Designing an antibody against a tick microplusin

A lysine on one helix of the putative microplusin from Ixodes sits where the two chains of an antibody Fv meet, within reach of both. This tutorial follows that Fv through a series of swaps. Every structure and binding outcome here is a computed prediction, with no affinity measurement behind it.

Target: MKALLFTMTALLLCYSSVSLDYCELEYPDLHKWAVCVGLHSSVNLRTRILEVGKTLSCRNFLCTFGKFCLEGSPDMVLPVHFTAERIAELVTLWKECNLGN

Starting design: VH: EVQLVESGGGLVQPGGSLRLSCAASGFTFSYSTMNWVRQAPGKGLEWVSYIGSSGSMIYYADSVKGRFTISRDNAKNSLYLQMNSLRAEDTAVYYCARDYMKKRDSDEYILENYWGQGTLVTVSS VL: DIVMTQSPLSLPVTPGEPASISCRSSQSLDVFGLDPPLDWYLQKPGQSPQLLIYLASNRASGVPDRFSGSGSGTDFTLKISRVEAEDVGVYYCMQKLLTYTFGQGTRLEIK

Predicted complex (target, then binder):
Amino acid sequence: MKALLFTMTALLLCYSSVSLDYCELEYPDLHKWAVCVGLHSSVNLRTRILEVGKTLSCRNFLCTFGKFCLEGSPDMVLPVHFTAERIAELVTLWKECNLGN
Amino acid sequence: EVQLVESGGGLVQPGGSLRLSCAASGFTFSYSTMNWVRQAPGKGLEWVSYIGSSGSMIYYADSVKGRFTISRDNAKNSLYLQMNSLRAEDTAVYYCARDYMKKRDSDEYILENYWGQGTLVTVSS
Amino acid sequence: DIVMTQSPLSLPVTPGEPASISCRSSQSLDVFGLDPPLDWYLQKPGQSPQLLIYLASNRASGVPDRFSGSGSGTDFTLKISRVEAEDVGVYYCMQKLLTYTFGQGTRLEIK
């Protein structure tokens, strides 16, 4: 309950303040984040990213997230392409991919 | 001119601690990902740890998790490795290594890679 | 951790002849259309390692074109079309998905 409530609160704060700042990553870190998302995303999220990538003529997640940065900031662009549930998973992956294990 | 200079190696008893430093110059340190790689005498290369350009993406080899901590100070162009609970198998030359992958004019990627000279850590009673 | 297995571990070569080194990963290195994050390094005697090949097939700056890399999935190969005396040393493959892993090394020697 507390962990879920904290996660939901962090999501709302992220949406109001720029939640997924993958566009501020230098290219090597963006590449590593794209790899991490590819390896750890659910089938639901991964399938949607691939669908969007096709419409952007992208062969991989790095291309897709890179083109999102050309469209605008993540807080403006992600809701165009993803449901709130999928964005919540991306926020979770952002934290998981940055923690290093 | 790109330079990476490791320091802080030496002789330490098992269970002891050391802090390694890597001083960087000749490139934009804050754009680079950094690694520690070690090589025990007469043995092959073993990757130890990775840190992303901002310090937020960090990974460790299983053999050092919980004992070693990688960090960086981009204002000082410096990379660090705090090594605690040292064991005999940690004896090695420790290299810092720089990676920078950038997109070229099209869809090509260029990796720039440099290694320091290494610093020797000996863990012995 | 992903295990990287090199073959052969020792490679004596006559100067001017070709050489080939194999590297196999315990898991696929393919990530949804990204070039495989597989590097090749050379460590010459008494020196720090140096990059030869990155992302499976790209030569690093200053690396002669007699070096080439290929492969995908789990199987990767470094080829030297014509070995020279300066090529002596230990060759390592390395996977770079999230955590990194080196192969055991292949010692190339001139006969």

HC and LC mark the binder's heavy and light chains, each numbered sequentially. The lysine is target K32, which starts out against HC Y50, M57 and Y59 and hydrogen bonds to CDR-L3. The heavy chain also covers target E26 to D29 and the target's C-terminal tail, while the light chain lies along target V35, G38 and L39. Each variant is compared with the reference, the best design so far.

What happens with LC V31A, which shortens a CDR-L1 side chain?

Prediction: binding is about unchanged in the model, and the starting design remains the reference. Valine rests on target V35, G38 and L39, whereas alanine has no lasting contact. LC F32 picks up target L39 and LC L34 reaches target H31, which may offset the loss.

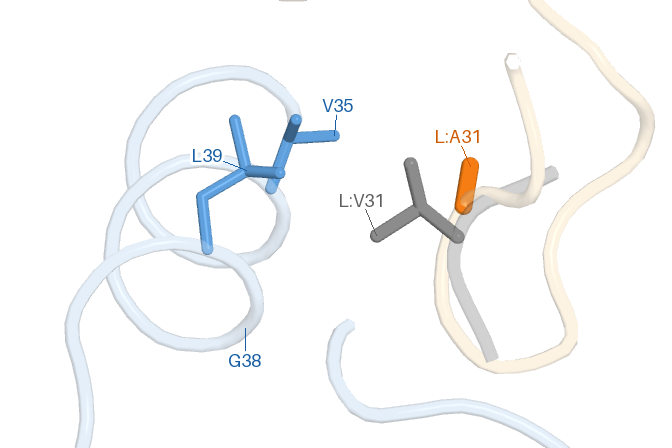
LC V31A beside target V35, G38 and L39, with the old side chain gray, the new one orange and target residues blue. The close-ups each come from a single predicted structure, whose polar contacts are dashed; only those that persist from model to model count as bonds in the text.

How about HC Y100N in CDR-H3 together with LC V31T?

Prediction: the pair is expected to help, and it becomes the reference. HC Y100 has no stable contact, while the smaller asparagine grazes target P28. Threonine, a polar counterpart of valine, only brushes target V35, and LC Y100 loses its hydrogen bond to target K32. These contacts do not explain the gain, and neither swap can be credited alone.

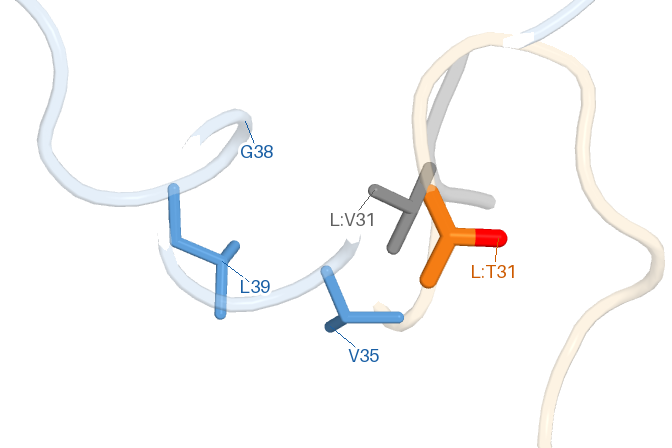
LC V31T with target V35, G38 and L39.

What does HC N100W do at that same CDR-H3 position?

Prediction: the modelled effect is negative, so asparagine stays. Despite its size, tryptophan finds no steady partner. The hydrogen bond from HC Y109 to target Y27 disappears, as does the contact of LC F32 with target R46. The bulky ring may disturb the loop without adding useful surface.

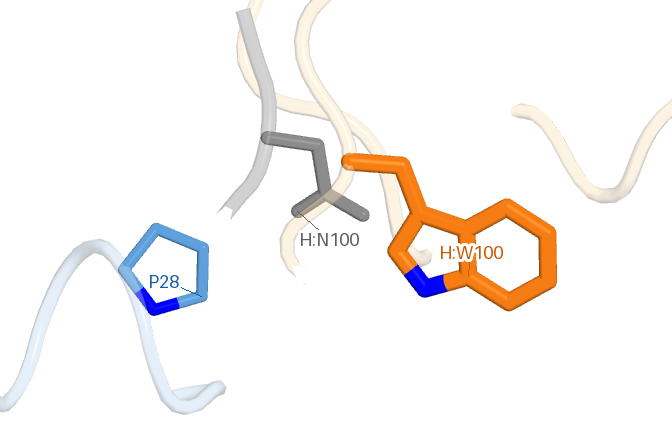
HC N100W near target P28.

How does LC L97D, a swap in CDR-L3, fare?

Prediction: this variant is far less likely to bind, by the model, and is dropped. Leucine lies against target V35 and L39. With aspartate the complex cannot be placed reliably, so its contacts are unknown. A plausible cause is the cost of stripping water from a carboxylate beside a nonpolar patch.

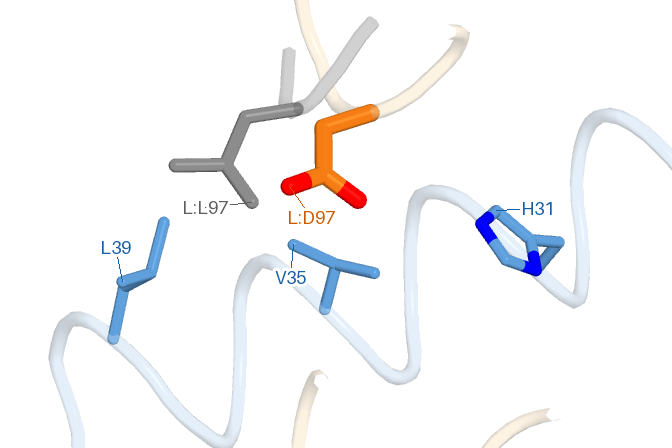
LC L97D with target H31, V35 and L39.

What follows from HC M57F in CDR-H2?

Prediction: computed binding is improved, and the swap joins the reference. Methionine touches target D29 and K32. Phenylalanine keeps both, extends to target L25, W33, C97 and N98, and forms a backbone hydrogen bond with that N98. The flat, rigid ring seems to fill the space between the helix and the target's C-terminal end better than a flexible chain does.

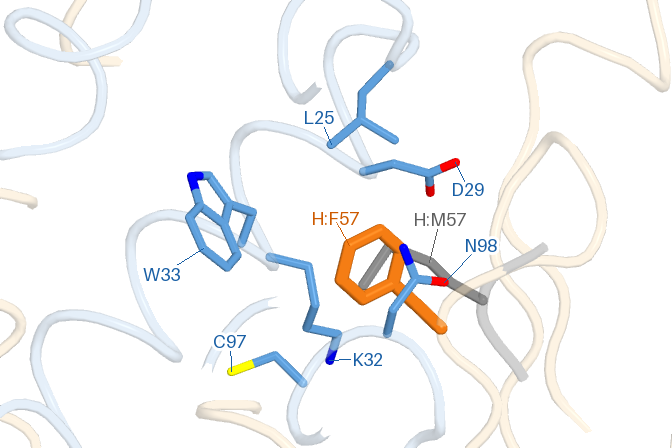
HC M57F among target L25, D29, K32, W33, C97 and N98.

And LC F32P, which puts proline into CDR-L1?

Prediction: the effect on modelled binding is positive, making this the new reference. Phenylalanine lies on target G38, L39 and R46, while proline meets target L50 instead. Across the interface, HC I58 and Y60 gain backbone hydrogen bonds to target N101, and HC Y59 settles against it while giving up its bond to target C97. Proline restricts the backbone and may favor a loop shape that seats the whole Fv better.

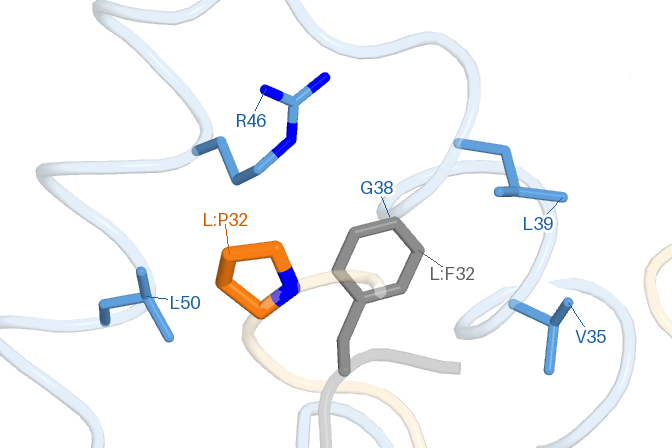
LC F32P with target G38, L39, R46 and L50.

What comes of LC L98V in CDR-L3?

Prediction: the swap is expected to hurt badly, and leucine is kept. Leucine nestles among target K32, V35, C36, L39 and H40, with its backbone hydrogen bonded to the lysine. The valine variant yields no dependable arrangement to inspect. Being shorter and branched nearer the backbone, valine probably cannot fill the same space.

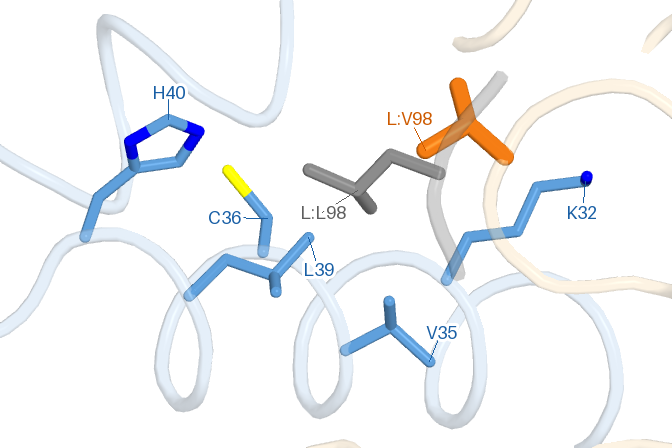
LC L98V among target K32, V35, C36, L39 and H40.

What does adding a hydroxyl through HC F57Y do?

Prediction: modelled binding is sharply reduced, so phenylalanine remains. Tyrosine still meets target D29, K32, W33, C97 and N98, but loses target L25 and the backbone bond to N98. LC L34 also leaves target G38 and L39. The site may be too snug to take a polar tip without displacing the ring.

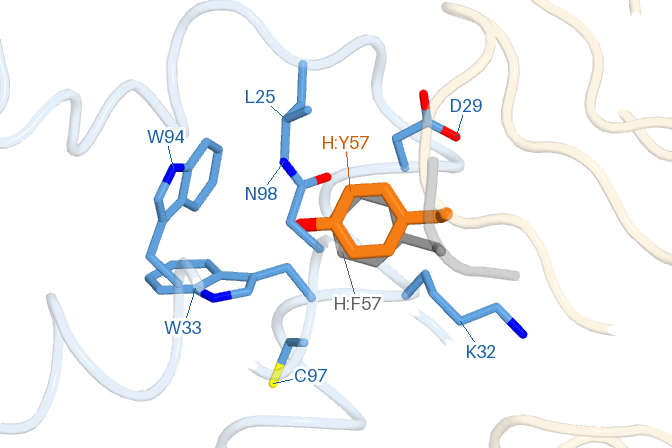
HC F57Y with target L25, D29, K32, W33, C97 and N98.

What about removing a hydroxyl nearby in CDR-H2, with HC Y59F?

Prediction: the computed effect is strongly negative, and the reference stands. Both rings contact target K32 and G100, but only tyrosine reaches target N101. HC I58, Y60 and K65 lose that terminal residue too. The hydroxyl may help position the tail, although it makes no clear hydrogen bond to the target in the reference.

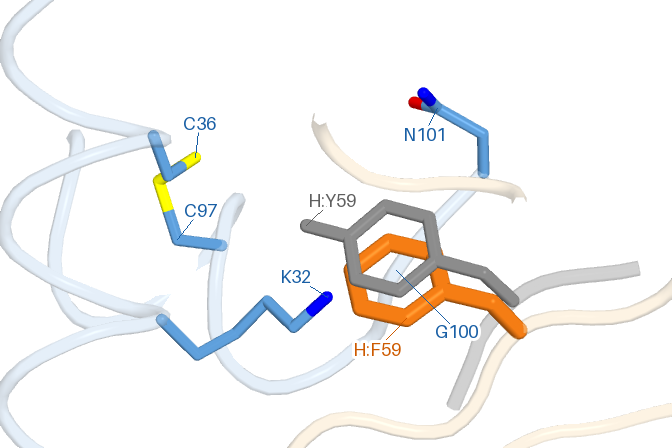
HC Y59F beside target K32, G100 and N101.

How does the neighboring swap HC I58Q turn out?

Prediction: the model makes binding much less likely, and isoleucine stays. Its backbone pairs with that of target N101, whereas glutamine only skims target N98, L99 and G100. HC D107 also loses hydrogen bonds to target R59 and N60. Isoleucine favors extended strands, so it may serve by holding the backbone in shape.

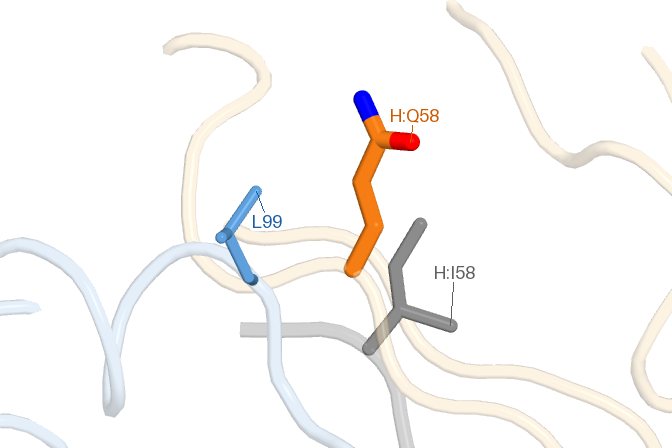
HC I58Q near target L99.

What happens when HC Y109W enlarges a ring in CDR-H3?

Prediction: expected binding falls steeply, and the swap is set aside. Either ring rests on target Y27. Elsewhere some contacts form, but backbone hydrogen bonds from HC D107 to target N60 and from LC G33 to target F61 vanish. The larger ring may push both loops out of register.

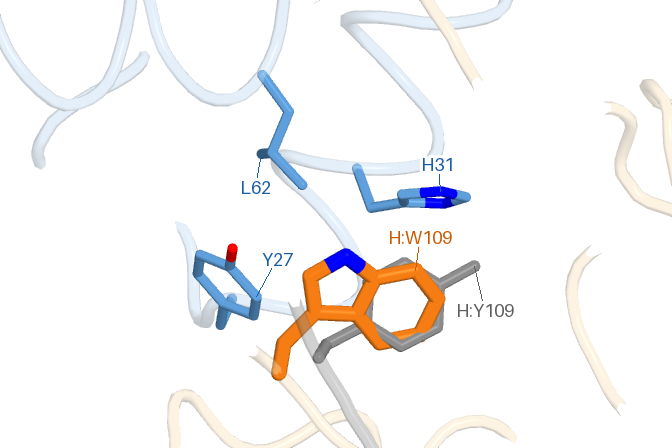
HC Y109W with target Y27, H31 and L62.

What do HC S53G and HC Y59W do together in CDR-H2?

Prediction: they are expected to hurt greatly, and neither is carried forward. Glycine keeps the backbone hydrogen bond to target D29 but lacks serine's side-chain bond. Tryptophan retains target G100 and N101 but leaves target K32, and HC I58 loses its bond to the tail. Either swap, or both, could be responsible.

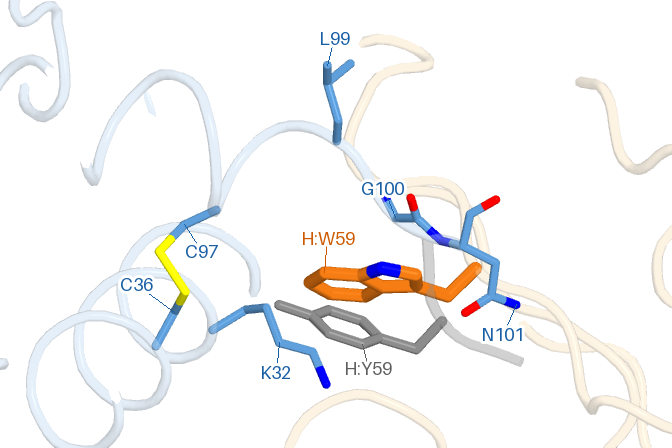
HC Y59W beside target K32, G100 and N101.

How does an aromatic side chain fare in CDR-L3, as LC L98F?

Prediction: the modelled effect is large and negative, leaving the reference as it is. Phenylalanine keeps most of leucine's contacts but loses target H40. The Fv shifts, and HC S54 loses its hydrogen bonds to target D29. Taken with the valine variant, this suggests a hollow matched to leucine's shape, where being hydrophobic is not enough.

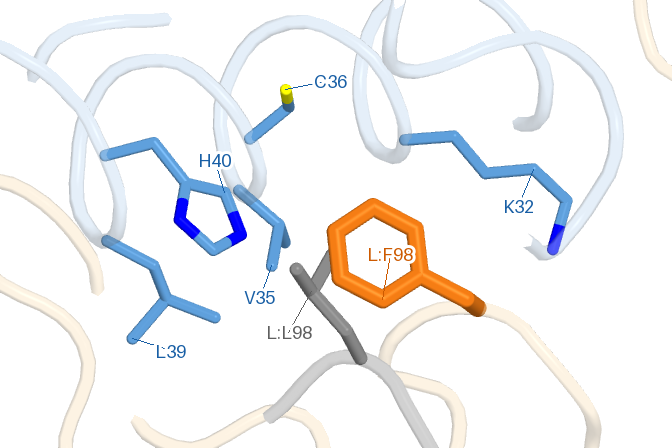
LC L98F among target K32, V35, C36, L39 and H40.

What if HC Y59L replaces the ring with an aliphatic side chain?

Prediction: computed binding is greatly reduced, and tyrosine is retained. Where tyrosine spans target K32, G100 and N101, leucine merely grazes the lysine. Backbone bonds from HC F57, I58 and Y60 to the target's C-terminal end are lost. Tyrosine's particular length and polar tip appear to support that network.

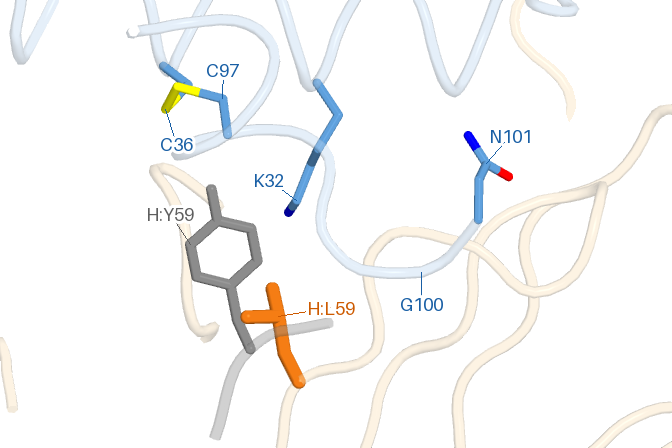
HC Y59L with target K32, G100 and N101.

What is the effect of HC D107S in CDR-H3?

Prediction: this variant is less likely to bind, by the model, so aspartate stays. Aspartate lies against target C58, R59 and C63, forms a salt bridge with that arginine, and has hydrogen bonds with target R59 and N60. Serine makes only glancing contact with those last two residues. Losing both charge and reach probably accounts for the drop.

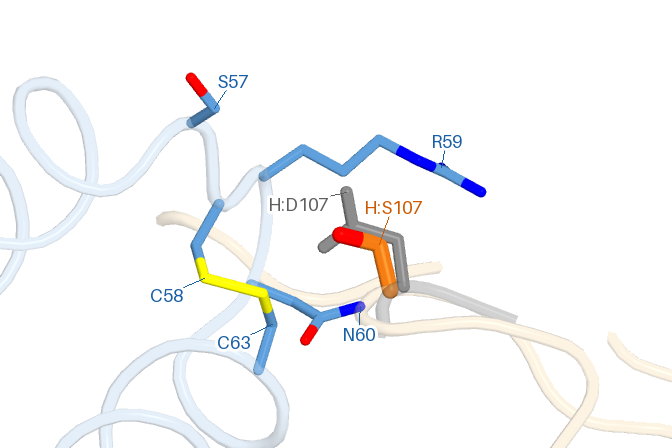
HC D107S beside target C58, R59, N60 and C63.

And what of HC K103L, in the same loop?

Prediction: a large reduction in binding is expected, and lysine is kept. Both side chains touch target Y27, so the local contact does not explain the result. LC L34 loses target G38 and L39, and LC D35 loses its hydrogen bond to target N60, which suggests an indirect effect on CDR-L1.

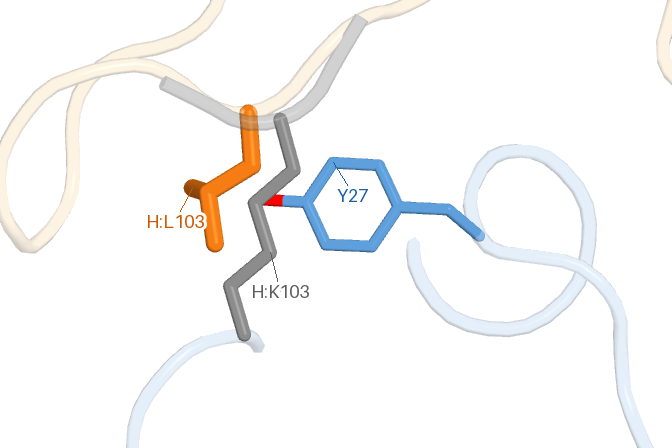
HC K103L next to target Y27.

The best design overall carries HC M57F, HC Y100N, LC V31T and LC F32P. Its predicted binding is much improved over the start, and its interface is modelled with confidence.

Final design: VH: EVQLVESGGGLVQPGGSLRLSCAASGFTFSYSTMNWVRQAPGKGLEWVSYIGSSGSFIYYADSVKGRFTISRDNAKNSLYLQMNSLRAEDTAVYYCARDNMKKRDSDEYILENYWGQGTLVTVSS VL: DIVMTQSPLSLPVTPGEPASISCRSSQSLDTPGLDPPLDWYLQKPGQSPQLLIYLASNRASGVPDRFSGSGSGTDFTLKISRVEAEDVGVYYCMQKLLTYTFGQGTRLEIK

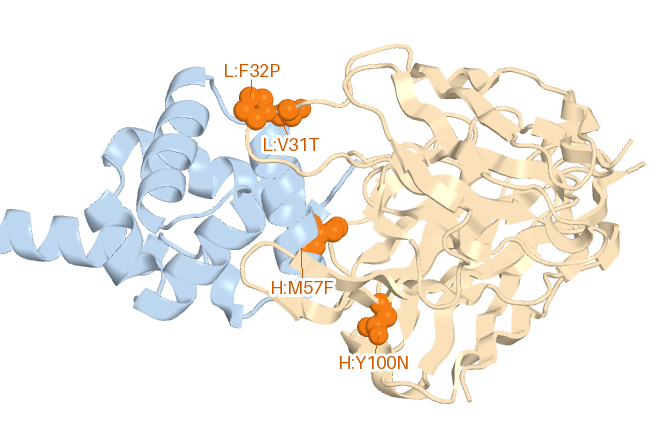
The whole final complex, with the target pale blue, the binder pale orange and side chains that differ from the start as orange spheres.

The predictions favor a binder that surrounds target K32 with closely fitted side chains: phenylalanine at HC 57, tyrosine at HC 59 and leucine at LC 98. Around that core, they favor isoleucine at HC 58, whose backbone meets the target's tail, and a nonpolar leucine at LC 97 against target L39. HC S53 and S54 supply hydrogen bonds to target D29, though neither is tested alone.

Toward the other side of the site, the model prefers proline at LC 32 and an acidic HC D107 facing target R59, with HC K103 and Y109 kept beside target Y27. HC N100 and LC T31 are supported as a pair. The swaps to avoid are those that put charge against the target's V35 and L39 patch, add tryptophan at HC 100 or 109, or resize the fitted residues around target K32, where even one hydroxyl more or less can sharply reduce predicted binding.